The starting design is a nanobody that sits against a largely helical face of a thioredoxin from Bacteroidota, reaching it with all three binding loops (CDRs).

Target sequence: MLLLFSTLNYQKMNLANKIESDQLTMINFHASCCGPCIAMKPHLDQTIANYGEAIHYERVDIDQNPGLAEIFEIRGVPTTMLFKKGQLKWRHSGVLSSQQLTEIVNENL

Starting nanobody: QLQLVESGGGLVQAGGSMRLSCAASRNILLQTFGWHRQAPGKQRELVAKILIYRTDYADSVKGRFTISRDNTKNTVYLQMNSLKVEDTAVYYCAAYDPVVGEVYWGQGTQVTVSS

Residues are numbered sequentially along each chain, not by an antibody scheme. In the binder's CDR1, Asn27 rests on the target's Met13, Leu29 lies against Ala16, Ile19 and Glu20, and Leu30 fits among Lys12, Leu15, Ala16, Ile71 and Phe72. CDR2, from Leu51 to Arg54, covers the target's Phe72, Glu73, Phe83 and Leu88, with a hydrogen bond from Tyr53 and a salt bridge from Arg54 both going to Glu73. In CDR3, Asp97 pairs with the target's Lys12, while Tyr96, Pro98 and Val99 together cover the target's Leu8, Lys12, Gly67, Leu68, Glu70 and Ile71.

Every structure and outcome here reflects how a prediction model sees the interface, and none is a laboratory measurement. Each mutant is compared with the parent sequence, meaning the best design up to that point.

## Gln31Tyr

What happens when a CDR1 glutamine becomes tyrosine? Predicted affinity is higher, and Gln31Tyr joins the parent sequence. The glutamine only grazes the target's Lys12, whereas the tyrosine settles against it, plausibly because a flat ring suits the lysine's long hydrocarbon stem. In CDR2, Ile52 gains the target's Ile71, and Tyr53 trades contact with Phe72 for a hydrogen bond to Arg91.

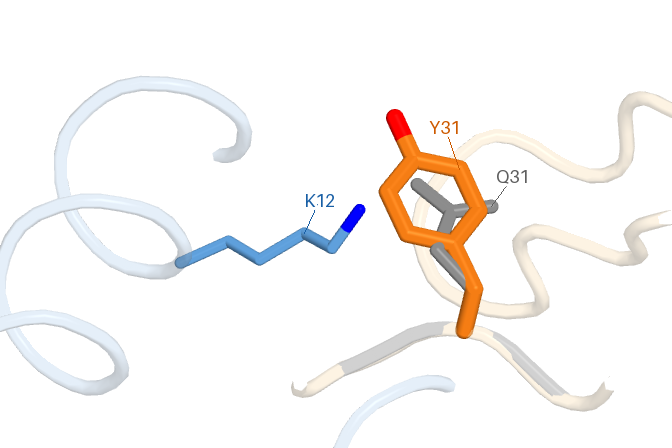
Gln31Tyr beside the target's Lys12, with the old side chain in gray, the new one in orange and the target in blue. In every panel, a dashed line is a polar contact in that particular model; the text goes by what most predictions agree on, which may be fewer bonds.

## Leu29Phe and Ile52Pro

How does the binder respond to a ring in CDR1 together with a proline in CDR2? Its predicted affinity is far lower, and neither mutation is kept. In the parent sequence, Leu29 touches the target's Ala16, Ile19 and Glu20, and Ile52 touches Ile71, Phe72 and Phe83. The mutant cannot be placed reliably. Phenylalanine may crowd its site, or proline may distort its loop, but the two effects cannot be separated.

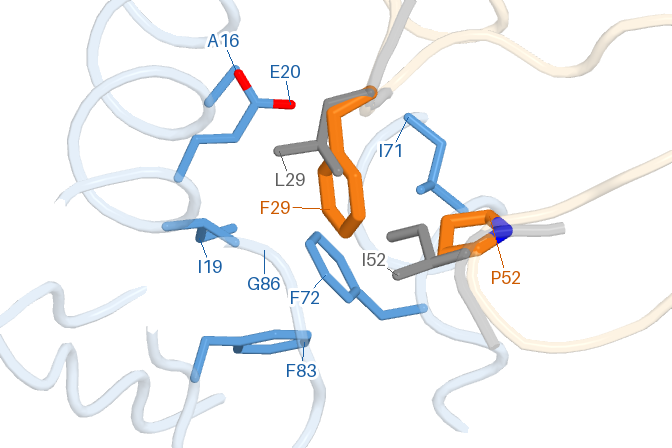
Leu29Phe and Ile52Pro with the target's Ala16, Ile19, Glu20, Ile71, Phe72 and Phe83.

## Val99Glu

What does a negative charge do at position 99 of CDR3? It lowers predicted affinity, so valine stays. Val99 nestles among the target's Leu8, Lys12, Gly67 and Leu68. No dependable structure emerges for the mutant, but the cost of putting a charge between two leucines may outweigh any attraction to the lysine.

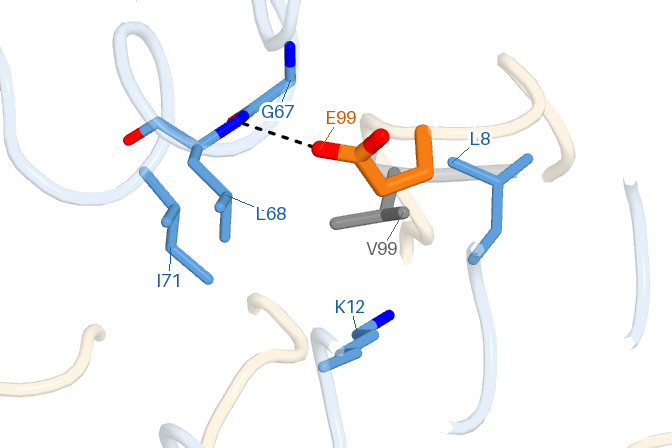
Val99Glu among the target's Leu8, Lys12, Gly67, Leu68 and Ile71.

## Leu30Gly

What if the binder's Leu30 has its side chain removed? Predicted affinity is much lower, and the parent sequence stands. The leucine spans two target helices, meeting Lys12, Leu15 and Ala16 on one and Ile71 and Phe72 on the other. The mutant's position is uncertain, though glycine would presumably leave this hydrophobic space empty and loosen the loop.

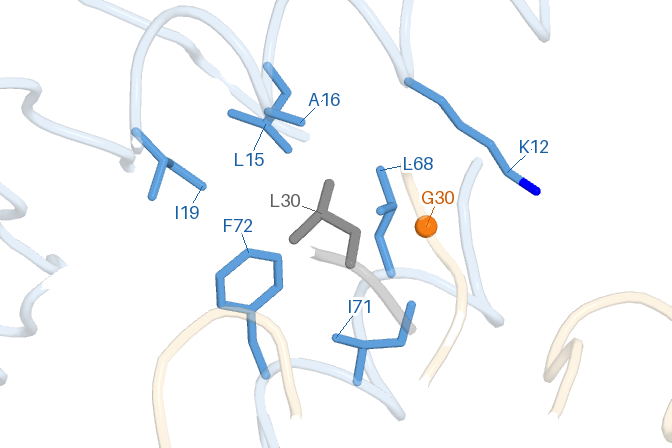
Leu30Gly with the target's Lys12, Leu15, Ala16, Ile71 and Phe72.

## Val99Trp

Does a large aromatic side chain suit binder position 99? Val99Trp comes out with lower predicted affinity and is set aside. Its contacts cannot be read with confidence. The space that valine occupies between the target's Leu8 and Leu68 may simply be too small for a double ring.

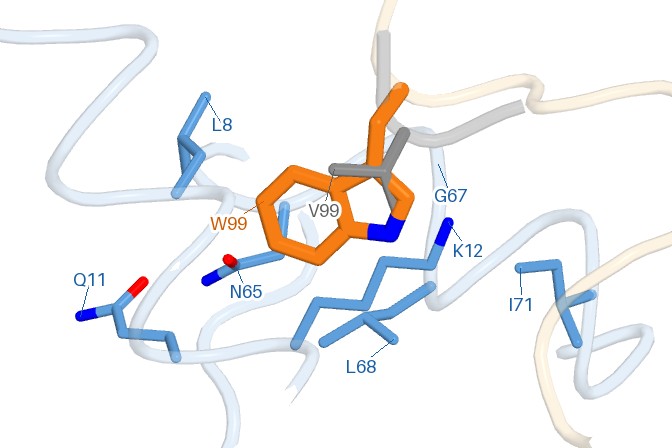
Val99Trp near the target's Leu8, Gln11, Lys12, Asn65, Gly67 and Leu68.

## Leu30Thr

Can threonine stand in for the binder's Leu30? Predicted affinity falls a long way, so leucine remains. The model settles on no clear arrangement for this mutant. Threonine is shorter and carries a hydroxyl, probably a poor match for the target's oily Leu15, Ile71 and Phe72, all of which leucine reaches.

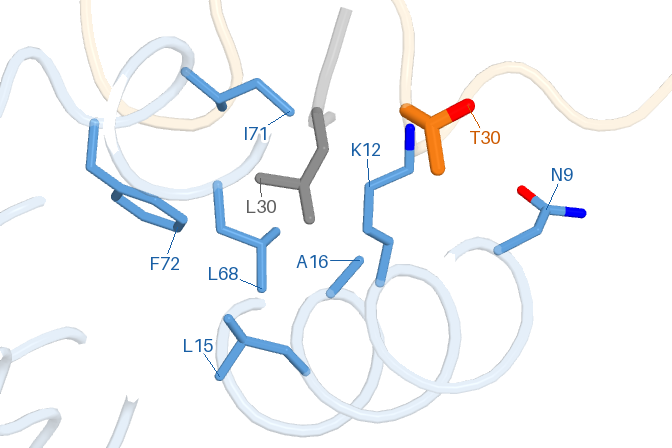
Leu30Thr facing the target's Lys12, Leu15, Ala16, Ile71 and Phe72.

## Thr32Ile and Ile52Leu

What comes of pairing a more hydrophobic CDR1 residue with a differently branched one in CDR2? Predicted affinity is far higher, and both mutations enter the parent sequence. Thr32 has no consistent contact with the target, and Ile32 just brushes its Glu70. Ile52 meets the target's Ile71, Phe72 and Phe83, while Leu52 keeps only Phe72. The binder's Tyr53 also loses its hydrogen bond to Glu73.

These contacts do not explain the gain. The loops may be better supported or less strained, but neither mutation can be credited alone.

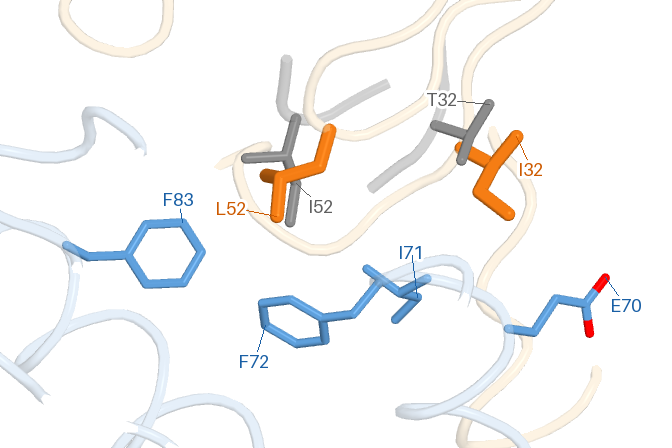
Thr32Ile and Ile52Leu with the target's Glu70, Ile71, Phe72 and Phe83.

## Leu30His

How does histidine fare at binder position 30? The mutant has far lower predicted affinity and is dropped. Leu30 now makes a backbone hydrogen bond to the target's Lys12 as well as bridging the two helices. Histidine yields no trustworthy placement, and its flat, polar ring likely fits poorly in that nonpolar space.

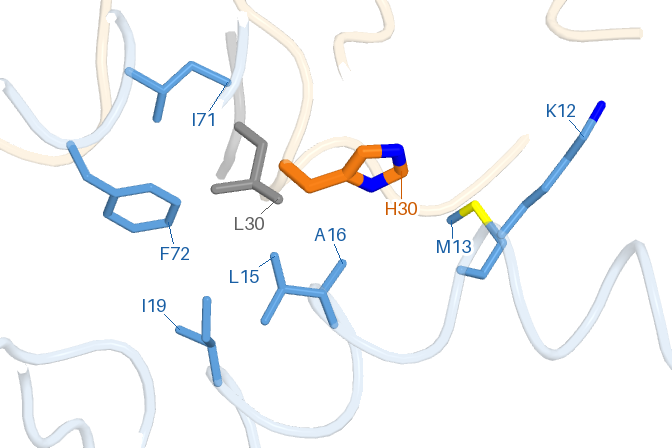
Leu30His amid the target's Lys12, Leu15, Ala16, Ile71 and Phe72.

## Leu30Ile

Is isoleucine, with the same atoms as leucine, interchangeable with it here? Predicted affinity is again far lower, and Leu30 is retained. Ile30 touches the target's Lys12 and Ala16 but misses Leu15, Ile71 and Phe72, and the backbone hydrogen bond disappears. Next door, the binder's Leu29 loses its hold on Ala16, Ile19 and Glu20.

New contacts from the binder's Asn27, Ile32 and Tyr53 do not compensate. Branching close to the backbone seems to shift the loop, which suggests that this site selects for shape as well as hydrophobicity.

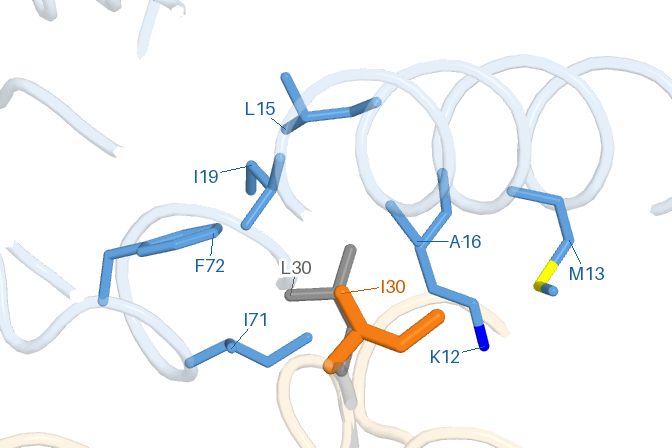
Leu30Ile with the target's Lys12, Leu15, Ala16, Ile19, Ile71 and Phe72.

## Tyr53Gly

What follows when the tyrosine in CDR2 becomes glycine? Lower predicted affinity follows, leaving the parent sequence as it is. Tyr53 at this stage lies on the target's strand residues Met81 and Leu88, while glycine makes no lasting contact. Uncovering that hydrophobic patch is the likely cost.

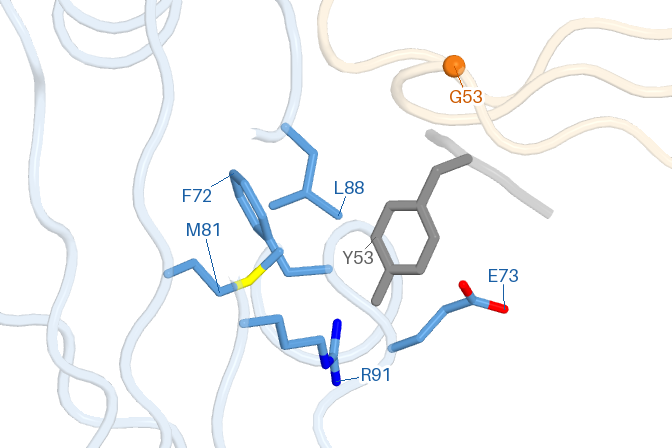
Tyr53Gly near the target's Phe72, Glu73, Met81, Leu88 and Arg91.

## Tyr53Phe

And if the same tyrosine becomes phenylalanine? Predicted affinity is higher, and Tyr53Phe is carried forward. The ring keeps the target's Met81 and Leu88 and adds Phe72 and Phe83. With no hydroxyl needing water or a polar partner, it can probably sit more fully in this nonpolar cluster.

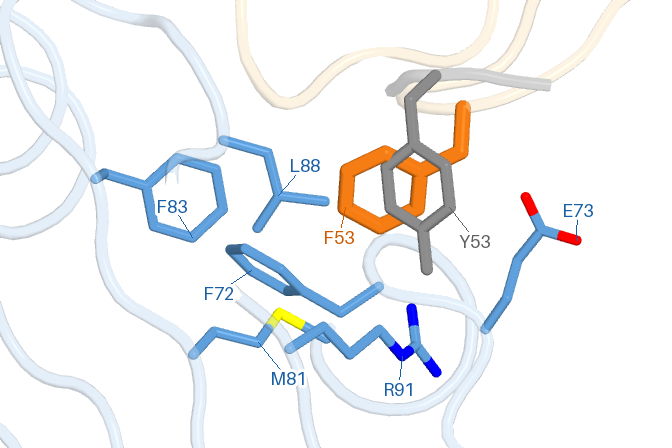
Tyr53Phe with the target's Phe72, Met81, Phe83 and Leu88.

## Pro98Arg

What does a positive charge in CDR3 do near the target's Glu70? Predicted affinity is about the same, and proline stays. Arg98 preserves the proline's contacts with the target's Gly67, Glu70 and Ile71 and adds a salt bridge to Glu70. Meanwhile the binder's Leu30 loses its backbone hydrogen bond, Arg54 its packing against Glu73, and Val99 its contact with Gly67. Gains and losses may cancel.

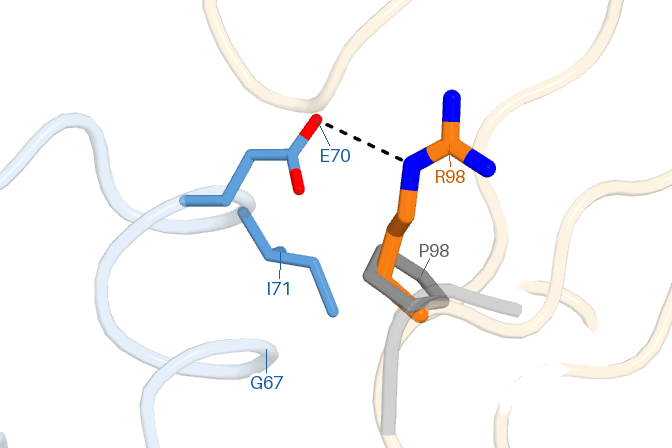
Pro98Arg alongside the target's Gly67, Glu70 and Ile71.

## Val99Glu in the current parent sequence

Does glutamate at binder position 99 behave differently now that the other loops have changed? As before, predicted affinity is lower and the mutation is left out. This time a structure is available: Glu99 forms hydrogen bonds to the backbone of the target's Gly67 and Leu68 and touches Asn65, but gives up Leu8 and Lys12. The binder's Asp97 and Pro98 also lose some packing. The new polar bonds apparently do not repay the lost nonpolar contact.

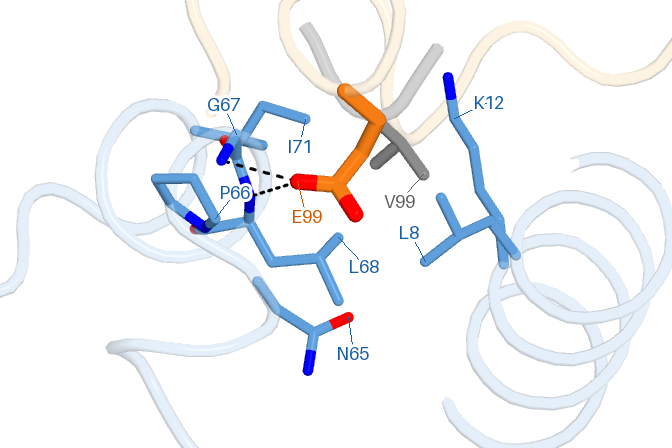
Val99Glu with the target's Leu8, Lys12, Asn65, Gly67 and Leu68.

## Asp97Glu

Does it matter if this acidic CDR3 side chain grows by one carbon? Predicted affinity is much lower, so aspartate is kept. Both residues lie against the target's Lys12 and form a salt bridge with it, and the only contact lost is the backbone hydrogen bond from the binder's Leu30 to that lysine. Pro98Arg loses the same bond with little net effect, so the contacts leave the size of this drop unexplained.

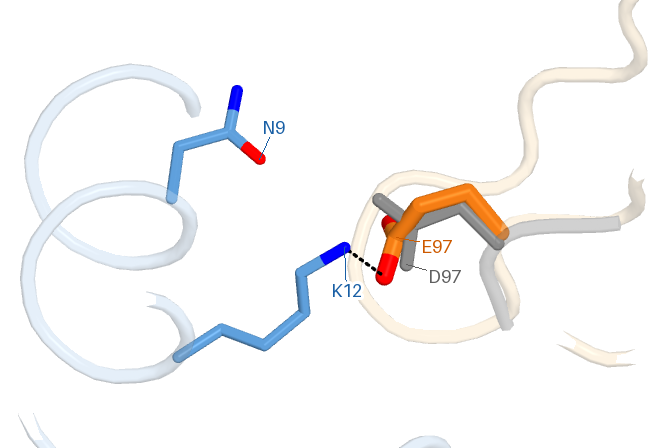
Asp97Glu next to the target's Asn9 and Lys12.

## Tyr31Phe

What does removing the hydroxyl do at binder position 31? Predicted affinity is essentially unchanged, and the parent sequence keeps tyrosine. Either ring rests on the target's Lys12, which suggests that the earlier gain over glutamine comes from the aromatic surface.

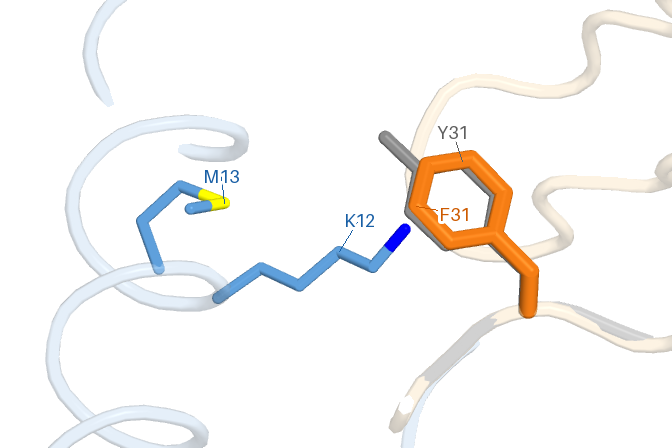
Tyr31Phe beside the target's Lys12 and Met13.

## Arg54His and Val99Ile

How do histidine in CDR2 and isoleucine in CDR3 work together? The pair gives lower predicted affinity and is not adopted. His54 still touches the target's Glu73, but a hydrogen bond replaces arginine's salt bridge. Ile99 keeps valine's contacts and adds the target's Ile71, while the binder's Leu30 loses its backbone hydrogen bond. The missing charge pair, the added bulk or both could be responsible.

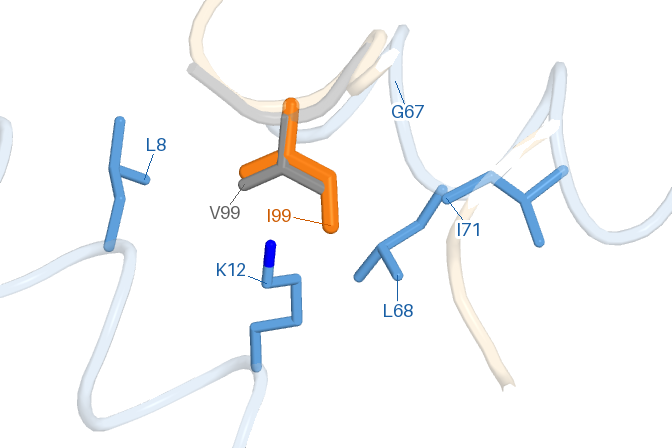
Val99Ile among the target's Leu8, Lys12, Gly67, Leu68 and Ile71.

## Leu29Trp

What does tryptophan bring to binder position 29? It brings far lower predicted affinity, so leucine stays. Trp29 retains the target's Ile19 and Glu20, hydrogen-bonds to Glu20 and extends to Phe83 and Gly86, but leaves Ala16. The binder's Phe53 also picks up contacts with Glu73. A close fit against the helix seems to matter more than a wider reach.

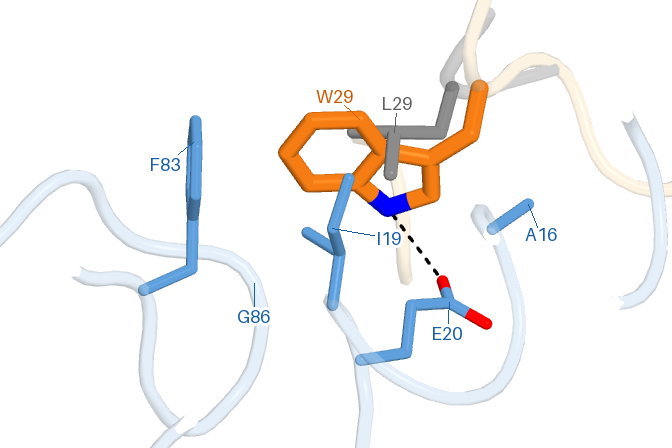
Leu29Trp with the target's Ala16, Ile19, Glu20, Phe83 and Gly86.

## Leu52Phe

Would a second aromatic ring suit CDR2? With Leu52Phe, predicted affinity is lower, and the parent sequence is unchanged. Leucine touches only the target's Phe72, and phenylalanine adds Ile71 and Phe83. However, the binder's Leu30 loses Leu15 and its Phe53 loses Phe83, so the larger ring may gain its contacts by displacing well-seated neighbors.

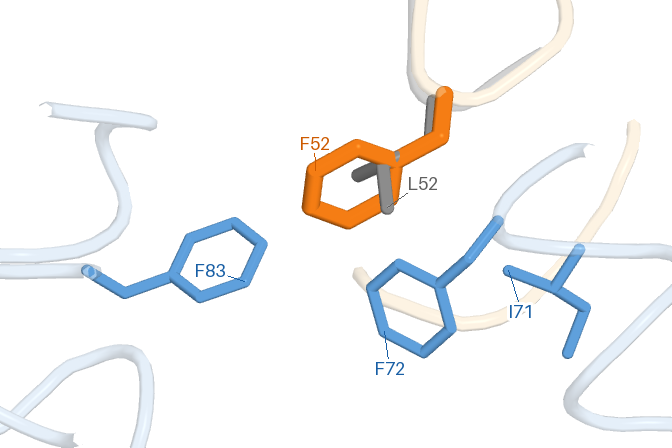
Leu52Phe facing the target's Ile71, Phe72 and Phe83.

## Leu29Arg

What if binder position 29 carries a positive charge beside the target's Glu20? Predicted affinity is far lower, and the mutation is discarded. Arg29 forms a salt bridge with Glu20 and a hydrogen bond to the backbone of the target's Gly86, but abandons Ala16 and Ile19. The binder's Asn27 loses its own hydrogen bond to Glu20, while Phe53 gains contacts with Glu73. As with tryptophan, new polar bonds appear unable to replace leucine's fit on the helix.

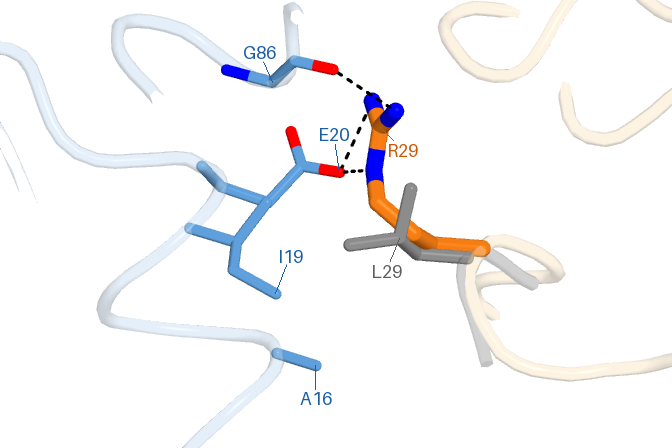
Leu29Arg near the target's Ala16, Ile19, Glu20 and Gly86.

## The resulting design and what the target favors

The best design carries Gln31Tyr, Thr32Ile, Ile52Leu and Tyr53Phe. Its predicted affinity is far higher than that of the start, and its interface is modelled with confidence.

Final nanobody: QLQLVESGGGLVQAGGSMRLSCAASRNILLYIFGWHRQAPGKQRELVAKILLFRTDYADSVKGRFTISRDNTKNTVYLQMNSLKVEDTAVYYCAAYDPVVGEVYWGQGTQVTVSS

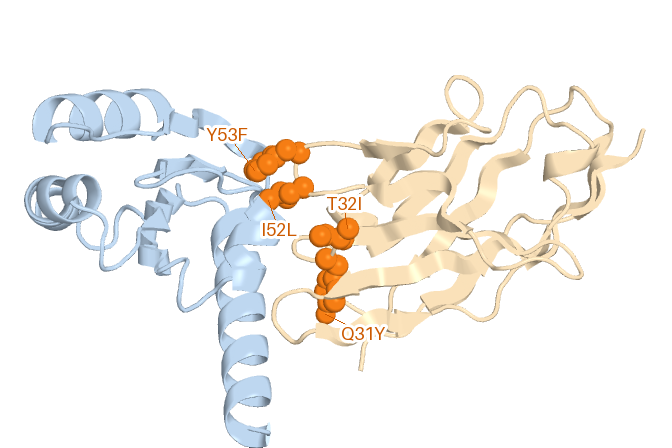
The whole final complex, with the target in pale blue, the binder in pale orange and the side chains that differ from the start as orange spheres.

The predictions favor a closely fitted hydrophobic center with charge pairs around it. In CDR1, that means leucine at 30, bridging the target's Leu15 and Ala16 to Ile71 and Phe72, and leucine at 29, lying on Ala16 and Ile19. The target's Lys12 is best served by an aromatic ring at binder position 31, either tyrosine or phenylalanine, together with aspartate at 97.

In CDR2, the predictions favor phenylalanine at 53 for the target's Phe72, Met81, Phe83 and Leu88, and leucine at 52 in combination with CDR1's Ile32. Arg54 supplies a salt bridge to the target's Glu73, though its contribution is not isolated. In CDR3, a compact valine at 99 suits the target's Leu8 and Leu68, while position 98 accepts proline or arginine.

The predictions argue against replacing either CDR1 leucine, lengthening Asp97, removing the ring at 53, or putting large aromatic side chains at 52 or 99. They also disfavor trading nonpolar packing for a charged side chain at 29 or 99, even when that side chain finds a polar partner on the target.